A binder for this response regulator receiver domain-containing protein faces a chemically mixed surface. The site is largely helical, with tryptophan, isoleucine and methionine lying among charged and amide side chains, and covering such a surface costs its polar groups some of their water.

Target sequence: MEKKIFLLADDDMDDRGMFCEALEIIDNNIVCHAVSDGRDALHALNSLNTKPLLIFLDINMPVMNGWQCLEKIKADDRYNDIPVIIISTSSHQREMDIARNMGALCYFTKPLHFDELTDVLRIIAGNIGPELPSALKYIESGVSKYVHTFPRDNY

Starting minibinder: GMTRIVVFKYKGRPFLAMFDDDDDYADLSDDELLELAIERFMEDYGISEYPKDIKDIEFYELPN

Here is the predicted structure of the unmutated complex.
Amino acid sequence: MEKKIFLLADDDMDDRGMFCEALEIIDNNIVCHAVSDGRDALHALNSLNTKPLLIFLDINMPVMNGWQCLEKIKADDRYNDIPVIIISTSSHQREMDIARNMGALCYFTKPLHFDELTDVLRIIAGNIGPELPSALKYIESGVSKYVHTFPRDNY
Amino acid sequence: GMTRIVVFKYKGRPFLAMFDDDDDYADLSDDELLELAIERFMEDYGISEYPKDIKDIEFYELPN
């Protein structure tokens, strides 16, 4: 059985640990491939035998930040179809506008608590594929204040 | 301080350039920043000819 890969780029060791622990609890068939910056994320995309189903990018990382990484992913025909979720500690409208214009699927502010993270990730993990955009709108509408979706007419 | 950001699209693909709170960037116009962003685009992707179809240009300022 082929594993489902979620790629996470985040320079905070505790945040990486929390994400991967949440995914392990949710589904043993999900591999949380976590890296500390955008360069290592691109390297992972190039070296993995199976494309990730989903990429989470923190904005503020050393070496290559999340914006730079998102740009490289969307410029590469091999990977530009992988959905990318931008992660941030803030919900400023200008950052959400940038994420939308750069082709991210949605904008995710980091929850303070593990249960809040697990609630969101469970729904995402259960709805990978064509239903993911609808699942994200469902999360935004009533499950979590941390998910911010975009209009899809420009996508 | 403030980080200035230029976003544009070329052949449907987005590009982003960030100009951190360095004194060299503080007094530049949006047009001057765009030219720097295009130069970085050309360097990053190995483009030798000035790109003619730059579209959807946006400028942002974010606190850093």

All structures and binding effects here are computed, and none is measured. The binder has 64 residues, so every higher number belongs to the target. Each mutant is made from and compared with the reference, the best design up to that point.

The first mutant is L16N+F41L+D44E. On the binder's second strand, Leu16 rests against target Trp67 and Met102. In its helix, Phe41 has no steady target partner and Asp44 forms a salt bridge with Lys72. Predicted binding falls sharply, and no reliable pose emerges. A polar amide on a nonpolar patch is a plausible cause, though the swaps cannot be separated.

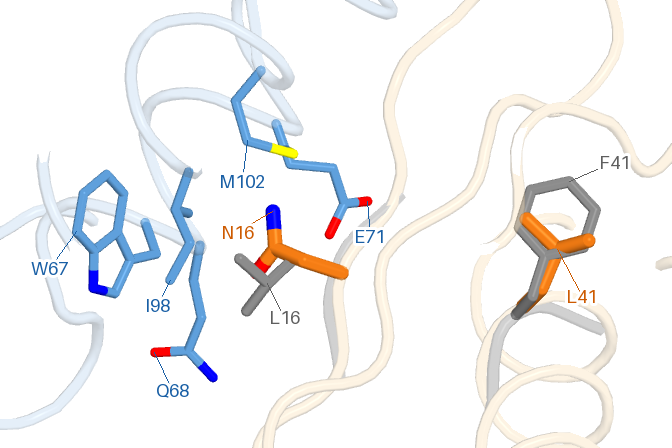
L16N+F41L overlaid on the reference pose, with old side chains gray, new ones orange, and target residues including Trp67 and Met102 blue. Only one of the repeated predictions is pictured each time, with dashes for its possible hydrogen bonds; the text follows the consensus of the predictions, so the two can differ.

R13K+F15K+M18Q alters the second strand, where Arg13 touches Ala75 and hydrogen-bonds to its backbone, Phe15 lies against Glu71, and Met18 meets Trp67. Engagement is expected to stay about the same, so the reference stands. Lys13 still touches Ala75 and pairs with Asp77, Lys15 pairs with Glu71, and Gln18 hydrogen-bonds to Asn65. The new polar links may just offset the contacts given up.

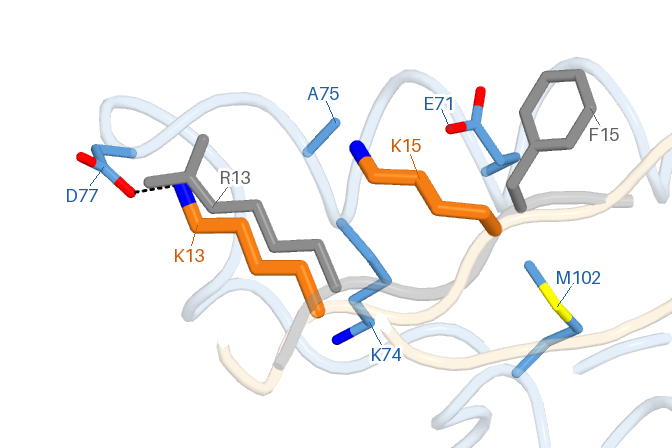
R13K+F15K beside target Glu71, Ala75 and Asp77.

F15Y adds a hydroxyl to the ring lying against Glu71. The computed verdict is strongly stabilizing for binding, and this mutant becomes the reference. Tyr15 rests on the same glutamate, so the contacts do not explain the gain.

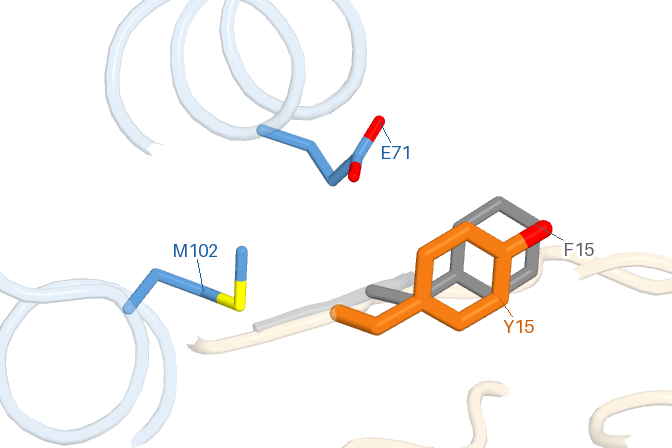
F15Y with target Glu71 and Met102.

S48A removes a hydroxyl from a binder loop residue with no lasting target contact. Modelled binding hardly moves, and the swap is dropped. Ala48 also stays clear of the target, which probably explains the indifference.

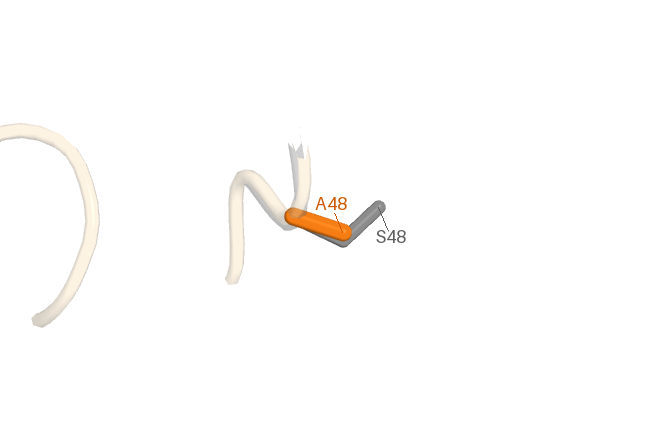
S48A, with no target residue near enough to draw.

L16A+E58D+L62Y trims Leu16, the partner of Trp67 and Met102, and changes the third strand, where Glu58 grazes Asn101 and Leu62 sits against Arg94, Glu95 and Ile98. Engagement is predicted to be severely impaired. No dependable pose remains, perhaps because alanine leaves a gap or tyrosine crowds its neighbors.

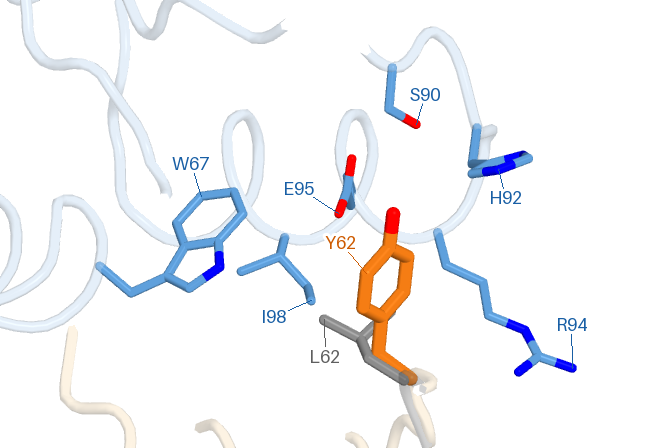
L62Y overlaid on the reference pose near target Arg94, Glu95 and Ile98.

In I5S+Y60P+E61Q, first-strand Ile5 initially just brushes Ile98. On the third strand, Tyr60 covers Asp97 and Ile98 and hydrogen-bonds to Asn101, while the backbone of Glu61 bonds to Arg94. The set is computed to be strongly destabilizing for binding, with no trustworthy placement. Proline lacks both the aromatic ring and a backbone NH, so it may disrupt the strand as well as its contacts, although the other swaps could contribute.

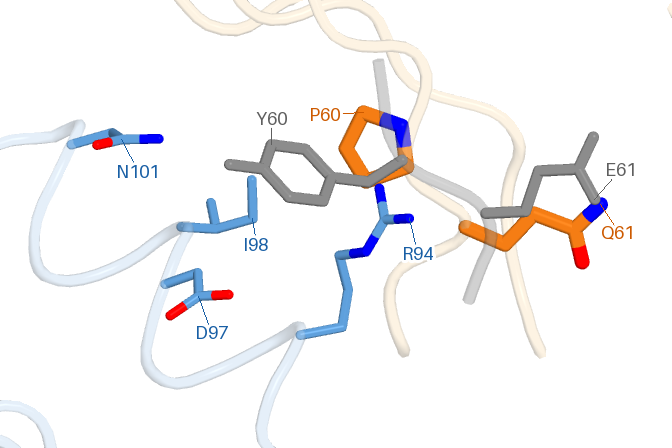
Y60P+E61Q with target Arg94, Asp97, Ile98 and Asn101.

Y45T replaces the binder's helical tyrosine, which hydrogen-bonds to Glu71 and leans on both it and Ala75. Predicted binding drops steeply, and the pose becomes uncertain. Threonine also has a hydroxyl, but it is probably too short to reach the glutamate or replace the ring's packing.

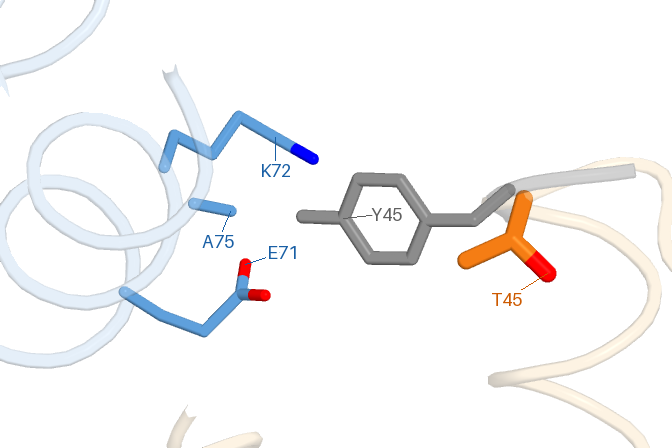
Y45T with target Glu71, Lys72 and Ala75.

M18E puts a carboxylate in place of the methionine touching Trp67. Engagement is expected to be enhanced, and the swap joins F15Y in the reference. Glu18 hydrogen-bonds to Asn65 and Gln68, whose amides can both donate to a carboxylate. This edge of the site seems to suit a long acceptor better than a nonpolar chain.

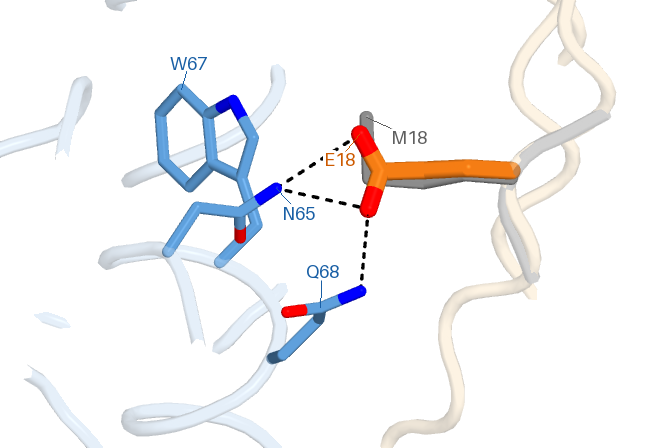
M18E with target Asn65, Trp67 and Gln68.

E18T exchanges that partner of Asn65 and Gln68 for a short, branched residue. The modelled effect is strongly destabilizing for binding, and the binder cannot be placed with confidence. Methionine, glutamine and glutamate all support a pose here, which suggests that reach matters more than polarity alone.

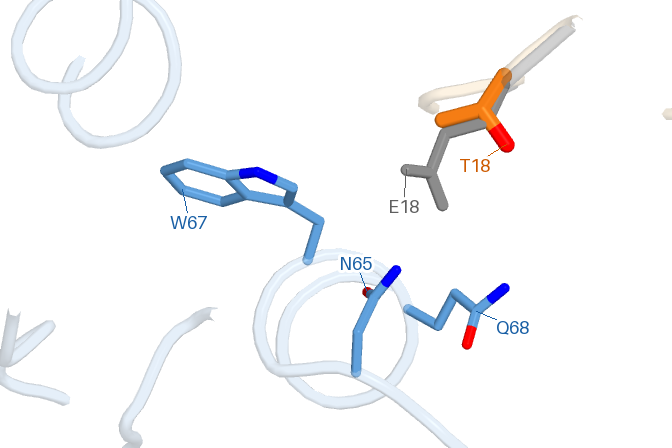
E18T overlaid on the reference pose near target Asn65, Trp67 and Gln68.

Y60D changes only the tyrosine contacting Asp97, Ile98 and Asn101. Computed binding moves far downward, leaving no credible pose. Aspartate would uncover Ile98 and bring negative charge near Asp97, and either could account for the loss.

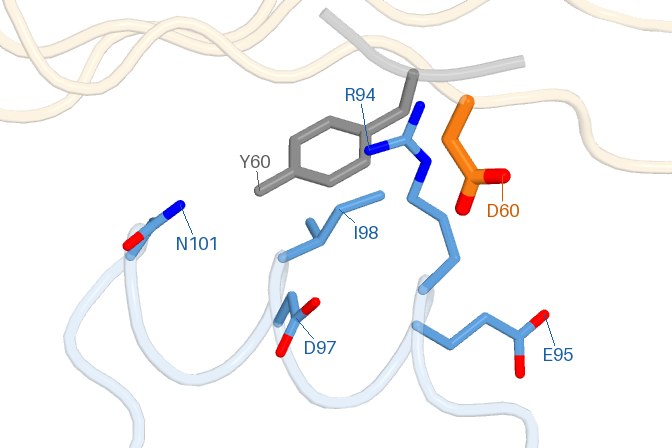
Y60D with target Asp97, Ile98 and Asn101.

I5V+L16I+Y45A involves Ile5 at the fringe of Ile98, Leu16 on Trp67 and Met102, and Tyr45 on Glu71 and Ala75. Engagement is predicted to be impaired. Val5 still skims Ile98, and Ile16 keeps both partners while adding Glu71, but Ala45 makes no steady contact and Glu18 loses its bond to Gln68. The missing tyrosine is the likeliest cause, given Y45T.

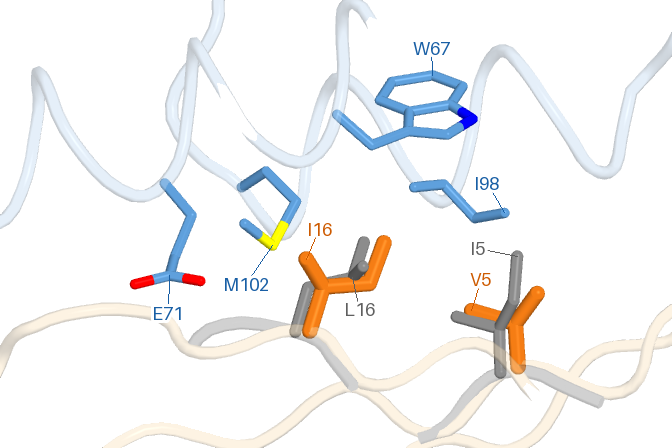
I5V+L16I with target Trp67, Glu71, Ile98 and Met102.

R4H changes a first-strand arginine that has no persistent target partner. The computed verdict is roughly neutral, and the reference is retained. His4 likewise finds no partner, and neighboring Ile5 settles against Ile98 without evident benefit.

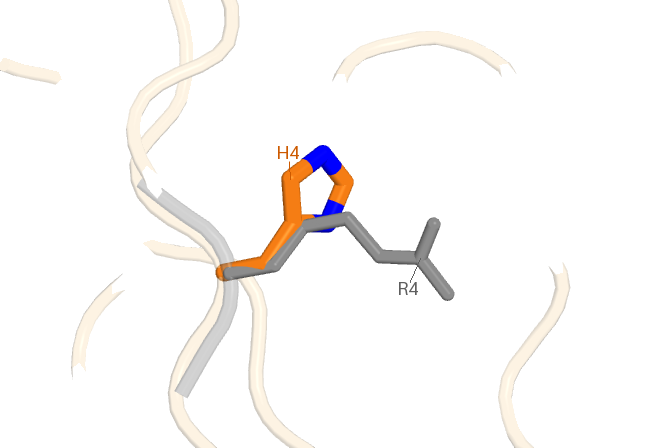
R4H, with no target residue within drawing range.

Y15S+L16W+L62M shrinks Tyr15 over Glu71, enlarges Leu16 over Trp67 and Met102, and replaces Leu62 beside Arg94, Glu95 and Ile98. Modelled binding declines sharply. Ser15 and the backbone of Trp16 hydrogen-bond to Glu71, and Trp16 spreads across Trp67, Gln68, Glu71, Ile98 and Met102. However, Met62 retains only Glu95, Tyr45 lets go of Glu71, and Glu18 loses its bond to Gln68. The bulky indole may gain its contacts at its neighbors' expense, though losing Tyr15 could matter as much.

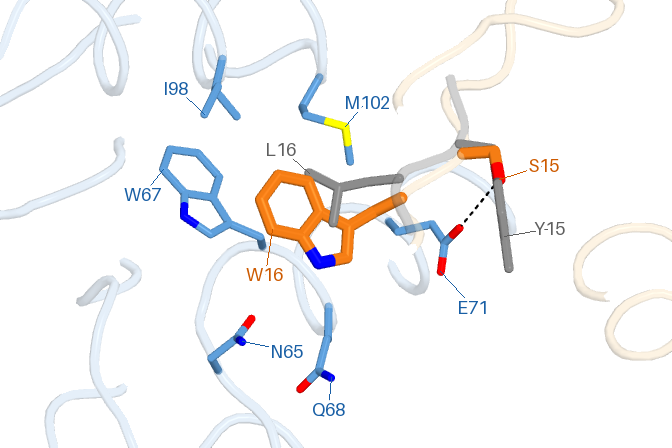
Y15S+L16W with target Trp67, Gln68, Glu71 and Met102.

Y45D+E61D+L62N alters the tyrosine on Glu71 and Ala75, the glutamate whose backbone bonds to Arg94, and the leucine against Arg94, Glu95 and Ile98. Engagement is expected to suffer greatly, and no convincing pose is found. Asp45 may repel Glu71, while Asn62 offers less nonpolar surface.

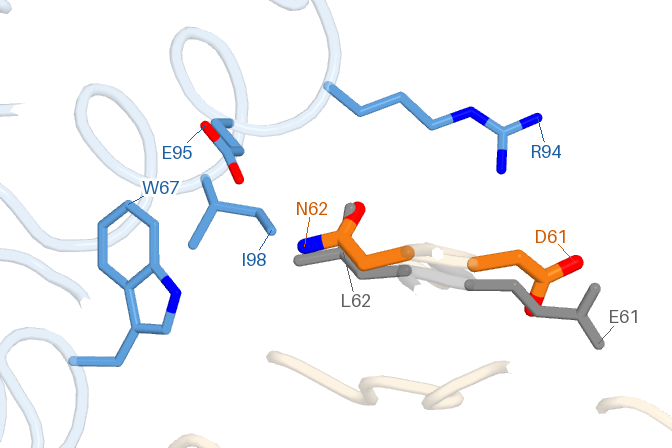
E61D+L62N with target Arg94, Glu95 and Ile98.

P14R replaces the second-strand proline nestled against Lys74 and Met102. The predicted verdict is strongly destabilizing for binding. Arg14 keeps Met102 and bonds to the backbone of Asn101, but loses Lys74. A compact, uncharged ring probably fits beside that lysine better than a long cation does.

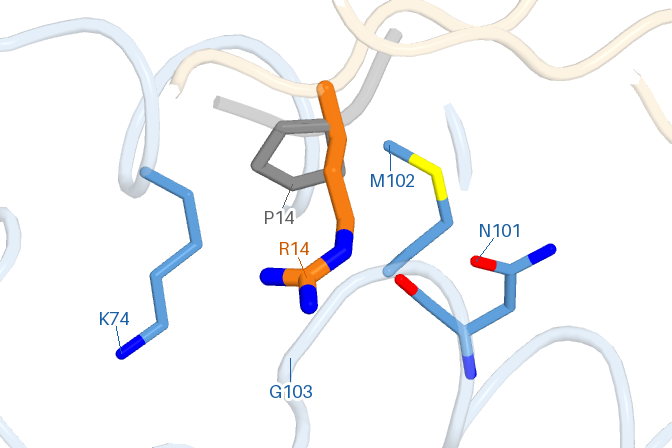
P14R with target Lys74, Asn101 and Met102.

F8Y+L16I+D24G shifts the branch point of Leu16 over Trp67 and Met102, and changes first-strand Phe8 and loop Asp24, neither in steady contact with the target. Computed binding moves upward, and all three swaps are kept. Ile16 holds both partners and adds a backbone hydrogen bond to Glu71, while Tyr8 and Gly24 remain off the interface. Ile5 gains packing on Ile98 and Tyr15 on Ala75. Meanwhile Glu18 loses its bond to Gln68, Tyr45 its packing on Glu71, and Leu62 its contact with Ile98. The binder seems to reseat, and no single swap can be credited.

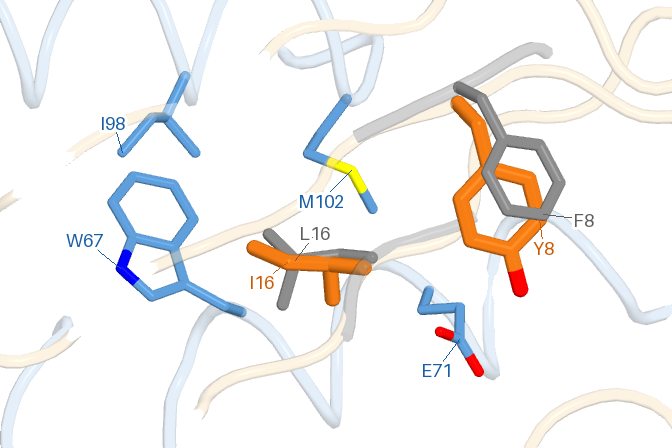
F8Y+L16I with target Trp67, Glu71, Ile98 and Met102.

This mutant is the best overall. It carries F8Y+F15Y+L16I+M18E+D24G and is predicted to bind far better than the start, with a confidently modelled interface.

Final sequence: GMTRIVVYKYKGRPYIAEFDDDDGYADLSDDELLELAIERFMEDYGISEYPKDIKDIEFYELPN

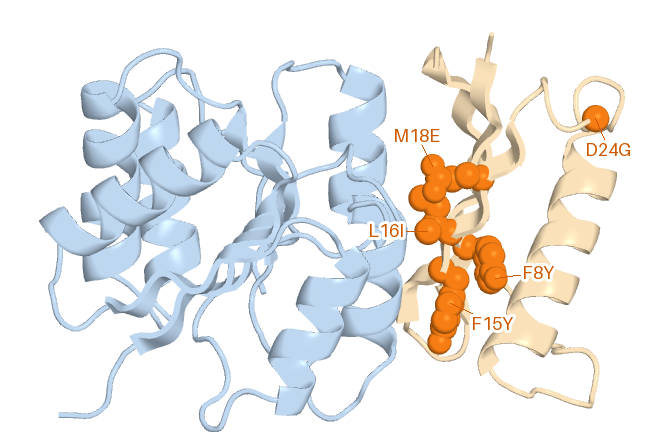
The final complex, with the target pale blue, the binder pale orange, and side chains that differ from the start as orange spheres.

The predictions favor a medium-sized aliphatic residue at binder position 16, covering target Trp67 and Met102, with Pro14, Val7 and Ile5 extending the nonpolar cover over Met102 and Ile98. They favor tyrosines where polar and nonpolar surfaces meet: Tyr15 and Tyr45 at Glu71 and Ala75, and Tyr60 at Asp97, Ile98 and Asn101. Position 18 does best with a long acceptor, glutamate, reaching Asn65. Arg13 pairs with Asp77, and the Glu61 backbone and Leu62 meet Arg94, though these positions, like 16, are tested only in combination. The single swaps argue against threonine at 18 or 45, aspartate at 60 and arginine at 14. Less directly, the combined mutants warn against a tiny, polar or bulky residue at 16, even one that adds contacts.